Designing a nanobody against a fungal 2EXR domain-containing protein

The target was a 2EXR domain-containing protein from the fungus Purpureocillium lilacinum, and the sequence used may represent just one domain of it. The site combined a short stretch of strand with neighbouring loops and helices, presenting exposed backbone, polar side chains and several leucines.

Target sequence: MATFERFPLLPLELRQRVWELTVEPRLVEVRFKLDHDENPDGKPKALHVTSSTPVPATLHTCREARTHGLSMYQRAFTIGAEPRYVWVNYEMDTISVGDTSLSLIDAEKLLIRRLRTERAGIGVFETHTQGDGMSASFMRIG

The binder was a nanobody of 112 residues, starting from this sequence: EVQLVESGGGLVQAGGSLRLSCVASGITLGNNQLAWYRQPPGNERDWVATIYREITGYADSVKGRFTVSRDNAKNTLYLQMNSLEPEDTATYYCWDNRGGIWGQGTLVTVSS

Predicted starting complex, target first:
């Protein structure tokens, strides 16, 4: 209680440090609701992204926290007819797409550092890409 | 209020070039994820190019011909389009990740 009352009295640099410490790596679930109409070009067609992963707290705690959160998170996975998105931190988060076609994440896949995929009956896999984009590792994790 | 305004579209012959601009107002583009999408006539909106900080990415159909860049002093996103083909005919939209909004679009028509 007393800590919250004194927070506005802290120098900006210390307040920003507090917000930075609230940003932690998450496992972000990314799935898509698909349009079941036949697609004349044969490509999967998304209506919008779906996710059960909660919005990061910094984006809805207060105005100052939201301002910092907007510098840390990006609206992503905006493909589809409906304007939906998922908040991600490309540097810290692991993005789990299940067995989703990677063609649905073309805009994001070059930015994702930790991508988790699933292949039914085979396993769960992660691809980790280094910050330079020149090397990646691939591993089975379940 | 936040707006993105695309410009630079027009009619061009195949093999020609155009430079598209997207000027933001009410929001600073900064180093956020920015992208260009295009909607060919009668078709769905397709991803074209993305810039995030210093990382750029392109759809296979435009790689080597299109270049995305930004000028933070002018709060503007650019798309340089070279070696244009009739298949590039579309309305081009910019997207700003932080603002969560689309522009109104600028039409590019490439004649054969």
């Amino acid at each position: 209680m007393a800590t919250f009352e004194r927070f506005p009295l802290l120098p900006l640099e210390l307040r920003q440090r507090v917000w930075e410490l609230t940003v932690e790596p998450r496992l972000v679930e990314v799935r898509f609701k698909l349009d079941h109409d036949e697609n004349p070009d044969g490509k999967p067609k998304a209506l919008h992204v779906t996710s059960s992963t909660p919005v990061p707290a910094t984006l809805h705690t207060c105005r100052e926290a939201r301002t910092h959160g907007l510098s840390m998170y990006q609206r992503a996975f905006t493909i589809g007819a409906e304007p939906r998105y998922v908040w991600v931190n490309y540097e810290m988060d692991t993005i789990s797409v299940g067995d989703t076609s990677l063609s649905l994440i073309d805009a994001e896949k070059l930015l994702i550092r930790r991508l988790r995929t699933e292949r039914a009956g085979i396993g769960v896999f992660e691809t980790h890409t280094q910050g330079d984009g020149m090397s990646a590792s691939f591993m089975r994790i379940g | 209020e936040v707006q993105l305004v695309e410009s630079g579209g027009g009619l061009v012959q195949a093999g020609g070039s155009l430079r598209l601009s997207c000027v933001a107002s009410g929001i600073t583009l900064g180093n956020n994820q920015l992208a260009w999408y295009r909607q060919p006539p009668g078709n769905e909106r397709d991803w074209v190019a993305t810039i995030y900080r210093e990382i750029t990415g392109y759809a296979d159909s435009v790689k080597g011909r299109f270049t995305v860049s930004r000028d933070n002093a002018k709060n503007t996103l650019y798309l340089q389009m070279n070696s244009l083909e009739p298949e590039d005919t579309a309305t081009y939209y910019c997207w700003d990740n932080r603002g969560g909004i689309w522009g109104q679009g600028t039409l590019v028509t490439v004649s054969s």

All structures were computer models, and every effect on binding was predicted from them rather than measured. Residues are numbered sequentially along each chain, without an antibody numbering scheme.

In the starting model, all three of the binder's variable loops (CDRs) reached the target. N97 and R98 of CDR3 hydrogen-bonded to target R75, while W95 lay against target T78. Q33 of CDR1 and Y52 and I55 of CDR2 gathered around target L111, and binder R53 formed a salt bridge with target E91. From the binder's framework, E44 paired with target K45, and W47 rested on target D106 and A107. Each trial was made from, and compared with, the best design so far, called the reference.

Trial 1 combined T50R and Y52L in CDR2. T50 had only grazed target A107 and L111, whereas Y52 had packed against target Q74, Y90, E91 and L111 and hydrogen-bonded to E91. The pair was expected to reduce affinity greatly and was dropped. The variant could not be placed on the target with confidence, so its contacts were unknown. Losing a well-surrounded aromatic ring could have been costly, as could putting a long, charged arginine beside nonpolar residues.

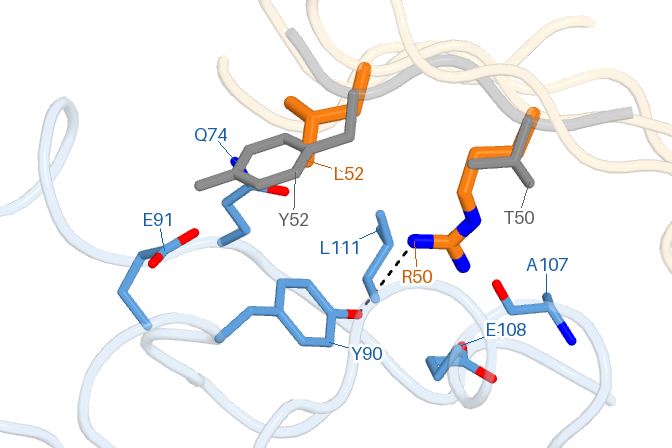
The T50R and Y52L edits are shown with target Q74, Y90, E91, A107 and L111, with old side chains in gray, new ones in orange and target residues in blue. In every panel, a dashed line is a polar contact in that particular model; some don't hold up in repeat predictions, and the text doesn't count them.

Trial 2 made the single edit Y52W, exchanging the tyrosine that lay among target Q74, Y90, E91 and L111 for a larger aromatic residue. This was expected to reduce affinity, and the starting design remained the reference. No reliable binding position emerged. Tryptophan lacks the tyrosine hydroxyl, so it may have given up the bond to target E91, or its wider ring may have fitted poorly among the neighbours it had in this design.

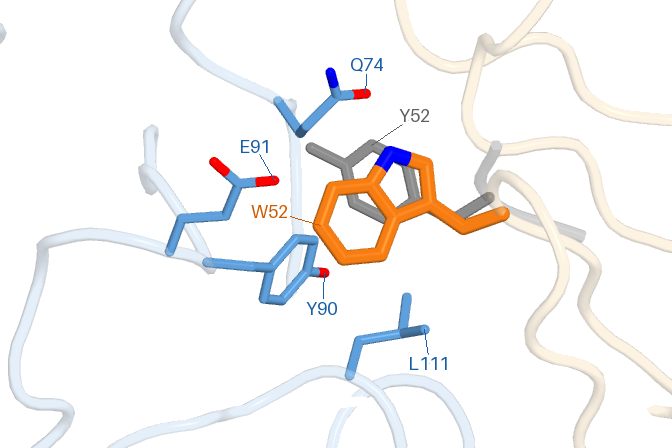
The Y52W edit is shown with target Q74, Y90, E91 and L111.

Trial 3 brought together Q33N, I55F, R98L and G99A. Q33 had hydrogen-bonded to target Q74 and Y90 and packed against Y90 and L111, and I55 had also touched that leucine. R98 had leaned on target L70 while its backbone bonded to target R75, which G99 only brushed. Together the edits were expected to enhance affinity greatly, and all four passed into a new reference.

The shorter N33 hydrogen-bonded to target Q74. L98 preserved both interactions of the arginine, A99 stayed at the fringe, and F55 found no consistent partner. Elsewhere, the salt bridges to target K45 and E91 disappeared, and binder Y52 now bonded to target Q74 instead of E91. The framework gained contacts with a target loop: binder Y37 met target I79, binder E44 met target G80, and binder R45 joined that glycine through a backbone-to-backbone hydrogen bond. This closer seating, or the pairing of leucine with leucine, may have outweighed the lost salt bridges, although no single edit could be credited.

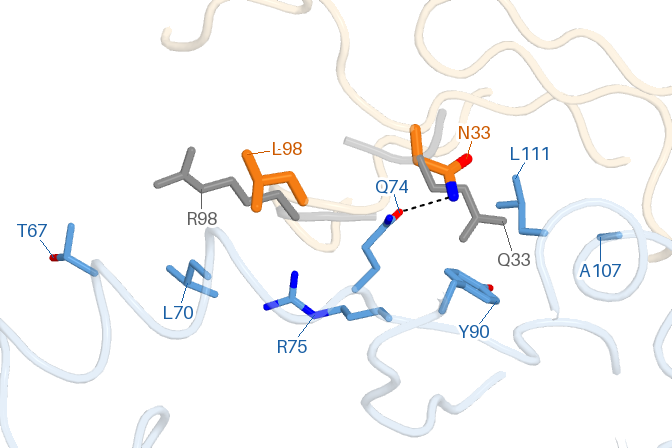
The Q33N and R98L edits are shown with target L70, Q74, R75, Y90 and L111.

Trial 4 tested G100I in CDR3, where the glycine had made only glancing contact with target R75. A large reduction in affinity was expected, so the glycine stayed. The model offered no dependable arrangement of the complex. Glycine can adopt backbone angles that are unfavorable for a branched residue such as isoleucine, and the loop may have needed that freedom.

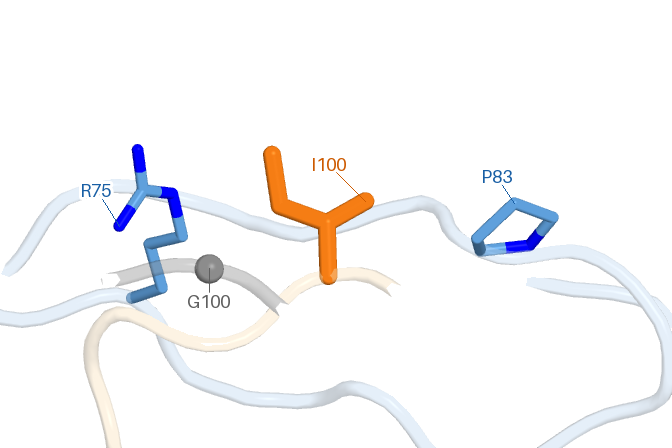
The G100I edit is shown with target R75 and P83.

Trial 5 combined Y52D and N97Y with the reversions L98R and A99G. Y52 had bonded to target Q74 and touched target L111. N97 had lain along target Q74 and R75, hydrogen-bonding to the latter, while L98 had contacted target L70 and R75 and A99 had skimmed R75. The set was expected to reduce affinity sharply and was discarded. With no trustworthy complex to inspect, the cause remained open. Asparagine is well suited to bonding with an exposed strand backbone, a role tyrosine might not fill, and aspartate would have brought a charge close to target L111.

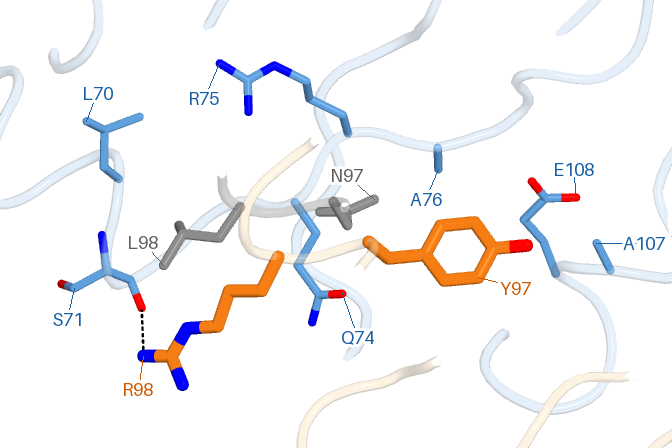
The N97Y and L98R edits are shown with target L70, Q74 and R75.

Trial 6 introduced Y52S, G57P, A99G and G100R. Only Y52, against target Q74 and L111, had made substantial contacts. G57 had just reached target L110, and A99 and G100 had just reached target R75. Expected affinity was much reduced, leaving the reference unchanged. Again the binder's placement was uncertain. Serine removed the aromatic surface, and replacing glycines with proline and arginine may have distorted the loops, but these effects could not be separated.

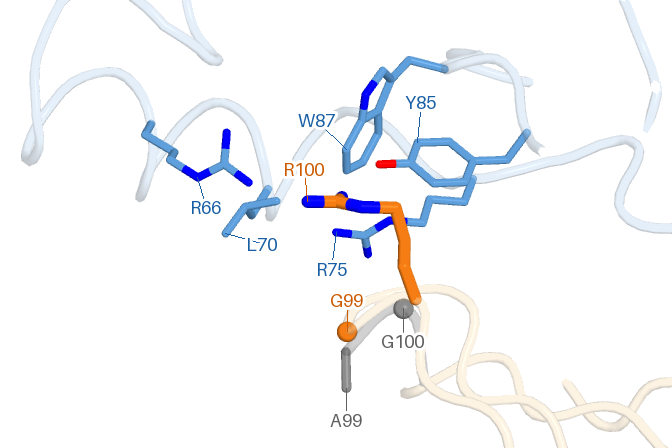
The G100R and A99G edits, with the variant laid onto the earlier design's pose, are shown with target R66, L70, R75, Y85 and W87.

Trial 7 made the CDR2 edits E54G and T56I, at positions with no lasting contact with the target. They were expected to enhance affinity, and both were carried forward. Neither new residue made a lasting contact either, so the contacts did not explain the gain. A change in the loop's preferred shape, or the removal of a negative charge, might have helped indirectly.

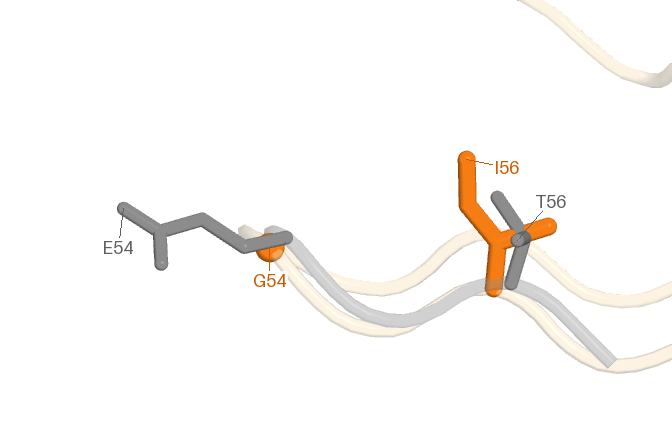
The E54G and T56I edits are shown, with no target residue near enough to be drawn.

Trial 8 combined N33P, Y52W, N97S and A99M. N33 and Y52 had both hydrogen-bonded to target Q74, with the tyrosine also touching target L111. N97 had bonded to target R75, and A99 had lain at the edge of that arginine. The combination was expected to reduce affinity greatly, and it was not kept. No convincing complex was obtained. Three of the edits altered partners of target Q74 and R75 at once, which plausibly undid the hydrogen bonding along that strand.

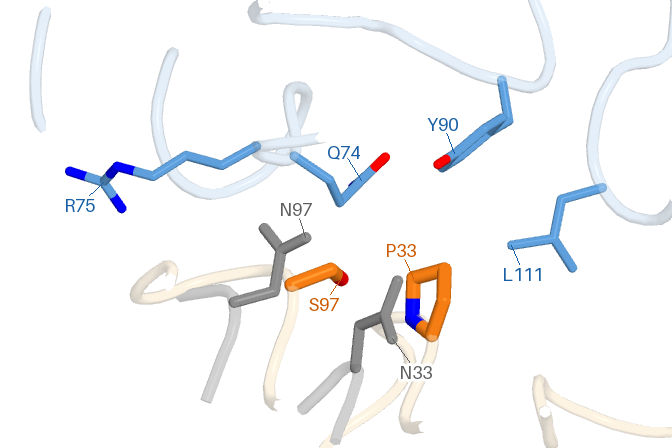
The N97S and N33P edits are shown with target Q74, R75, Y90 and L111.

Trial 9 tested L98Q alone. The leucine had rested against target L70, with its backbone bonded to target R75. The edit was expected to reduce affinity, so leucine was retained. Q98 kept the backbone bond, which needs no particular side chain, but lost the packing against target L70. This suggested that a nonpolar side chain was useful here in its own right.

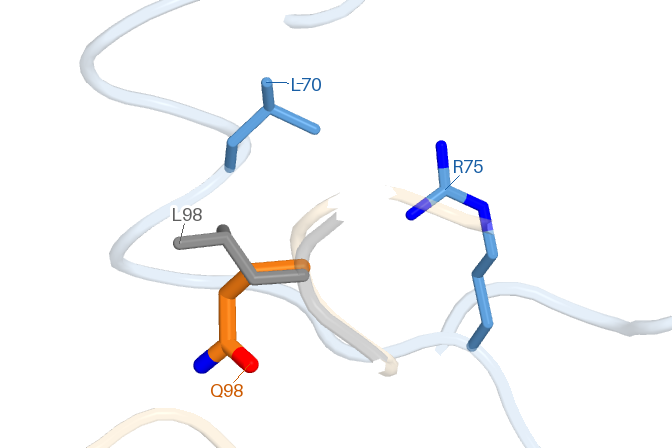
The L98Q edit is shown with target L70 and R75.

Trial 10 applied Y52W to the current reference, in which the tyrosine had bonded to target Q74 and packed against Q74 and L111. Here the edit was expected to enhance affinity, and the variant became the reference. W52 gave up the hydrogen bond but spanned target Q74, Y90 and L111, so its broader ring probably repaid the loss through the added contact with Y90.

The same edit had been unfavorable in trial 2. There, the tyrosine already reached target Y90 and bonded to target E91, and binder Q33 also lay against Y90 and L111. The intervening edits, perhaps including the shortening of residue 33, may have opened room for tryptophan. The value of an edit thus depended on the design around it.

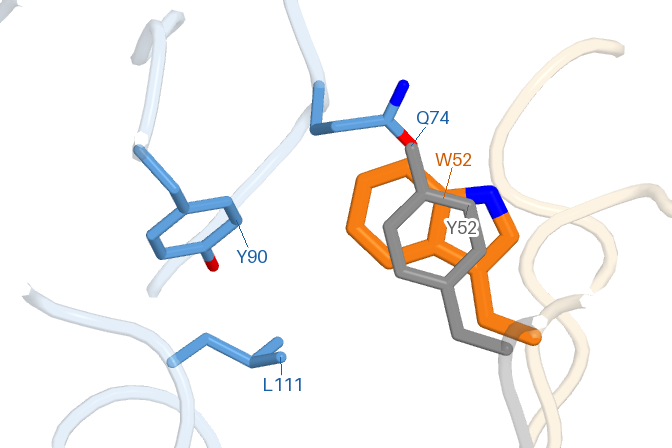
The Y52W edit is shown with target Q74, Y90 and L111.

Trial 11 isolated N33P, replacing the CDR1 asparagine that had hydrogen-bonded to target Q74. The expected result was a steep reduction in affinity, and the reference stood. P33 still touched Q74 but made no hydrogen bond. Farther away, binder Y37 lost target T78 and I79, and binder R45 lost target P83. Proline cannot donate a hydrogen bond and restricts the backbone, so it may have both removed a local anchor and disturbed the seating of the framework.

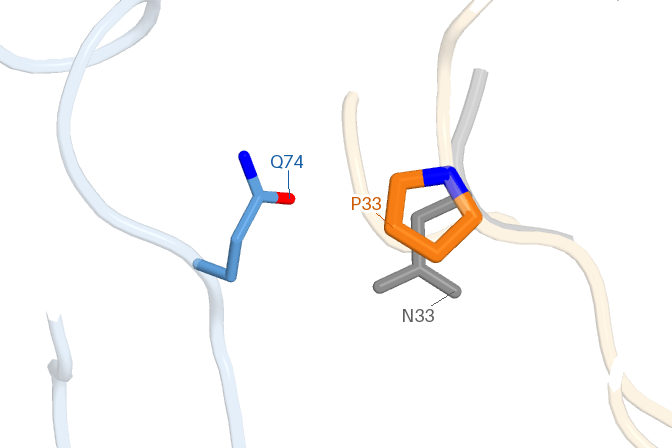
The N33P edit is shown with target Q74.

Trial 12 paired Y58W with G100W. Y58 had lightly touched target L110, and G100 had done the same with target R75. These edits were expected to reduce affinity substantially and were set aside. W58 remained peripheral, while W100 packed against target R75, T78 and Y85. However, the binder shifted, and its Y37 lost a hydrogen bond to target T78 along with its packing on T78 and I79. The new contacts seemed to have come at the expense of more valuable ones.

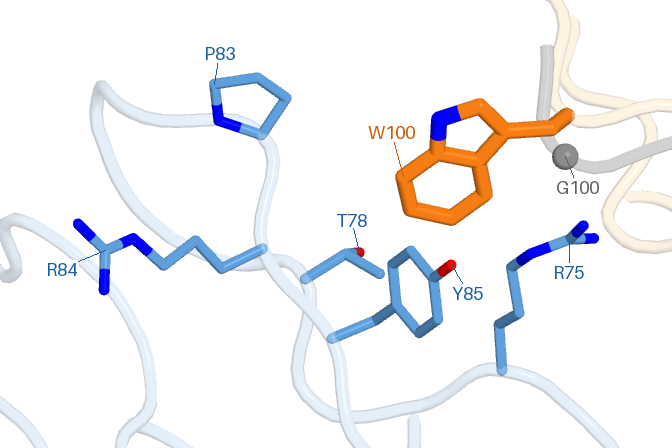
The G100W edit is shown with target R75, T78, P83, R84 and Y85.

Trial 13 combined N33P, F55R, I56T and L98R. In the reference, N33 bonded to target Q74, F55 had by now settled against target L110 and L111, I56 had no regular partner, and L98 lay on target L70. A large reduction in affinity was expected, and none of the edits was adopted. P33 touched target Q74 and L111 without a hydrogen bond, T56 grazed target L110, and R98 kept only its backbone bond to target R75. R55 bonded to the backbone of target L110 and packed against L110 and D132, but sat near the like charge of target R113. Binder R53 also approached that arginine while regaining its salt bridge with target E91, and binder Y37 again left target T78 and I79. Repulsion may have contributed, though N33P alone had already been very unfavorable.

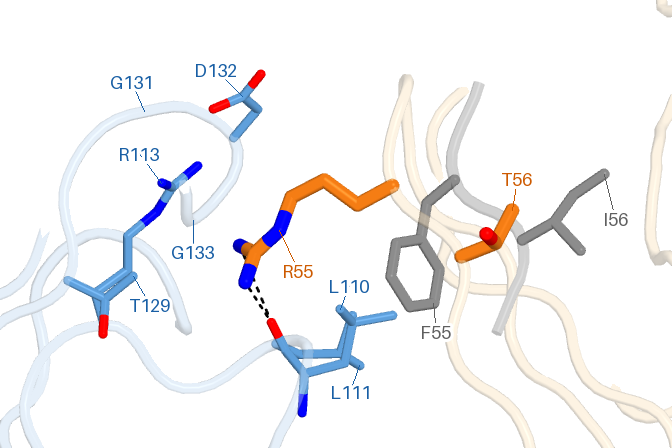
The F55R and I56T edits are shown with target L110, L111, R113 and D132.

Trial 14 joined W52F to L98R. W52 had covered target Q74, Y90 and L111, and L98 had packed against target L70. The pair was expected to reduce affinity greatly, so the reference was kept. F52 reached only target Q74, while R98 hydrogen-bonded to target R75 and the backbone of L70 but no longer packed on that leucine. Binder G42 also lost its bond to target K45, and binder W47 its contact with target L110. Both edited positions had surrendered nonpolar packing, which an extra hydrogen bond apparently could not replace.

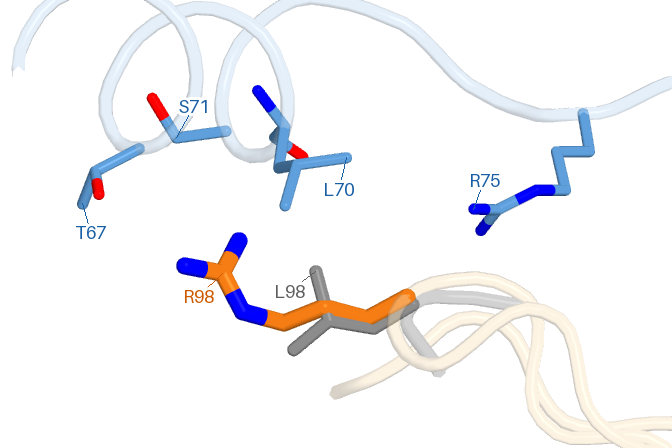
The L98R edit is shown with target T67, L70, S71 and R75.

Trial 15 tested G100P, at the glycine that had skirted target R75. It was expected to reduce affinity by a wide margin and was rejected. P100 packed against R75, but binder Y37 parted from target T78 and I79, and binder G42 lost its bond to target K45. Every variant that replaced this glycine had fared poorly, consistent with a need for its small size or backbone freedom.

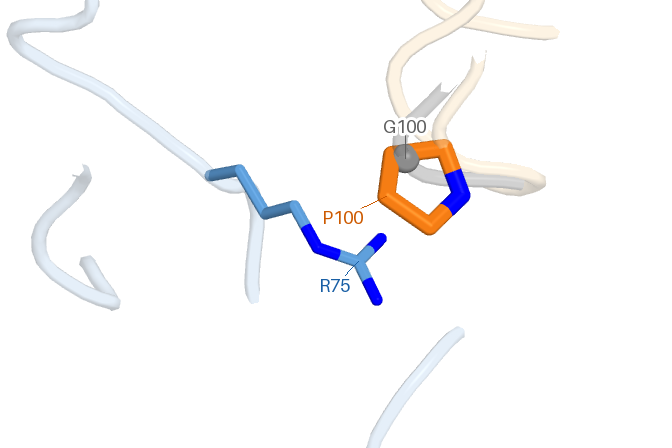
The G100P edit is shown with target R75.

The best design overall was the reference established in trial 10, carrying Q33N, Y52W, E54G, I55F, T56I, R98L and G99A. Its interface was modelled with confidence, and its edits together were expected to enhance affinity greatly over the start.

Final sequence: EVQLVESGGGLVQAGGSLRLSCVASGITLGNNNLAWYRQPPGNERDWVATIWRGFIGYADSVKGRFTVSRDNAKNTLYLQMNSLEPEDTATYYCWDNLAGIWGQGTLVTVSS

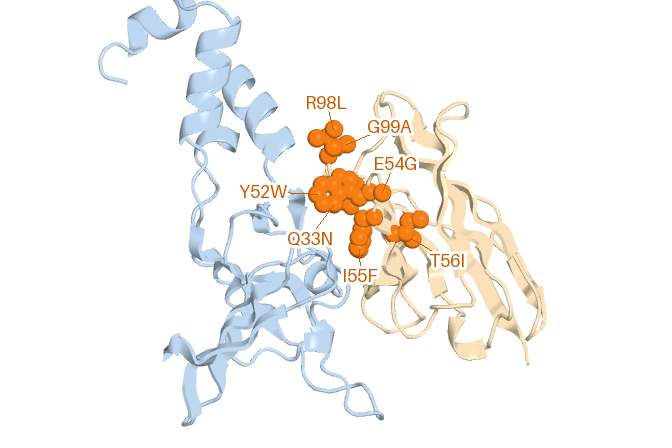
The whole final complex is shown with the target in pale blue, the binder in pale orange and the side chains that differ from the start as orange spheres.

The predictions favored a binder that met the target strand at Q74 and R75 with compact hydrogen-bonding residues, N33 and N97, and flanked them with nonpolar packing. That meant leucine at binder position 98 against target L70, and a broad aromatic ring at position 52 across target Q74, Y90 and L111, with tryptophan preferred only after other edits were in place. Binder F55 and W47 covered the helical patch around target L110, although their individual worth was not isolated. The target loop from T78 to P83 carried the other side of the interface, held by binder Y37, E44, R45, W95 and W102.

The predictions disfavored proline at binder position 33, a polar side chain at 98 and every replacement tried for G100. Smaller residues at 52, substitutions of N97 and an arginine near target R113 also appeared only in unfavorable variants, though always alongside other edits. Above all, the models favored keeping the framework seated on the target loop, since no variant that drew binder Y37 away from target T78 and I79 made up for it with new contacts.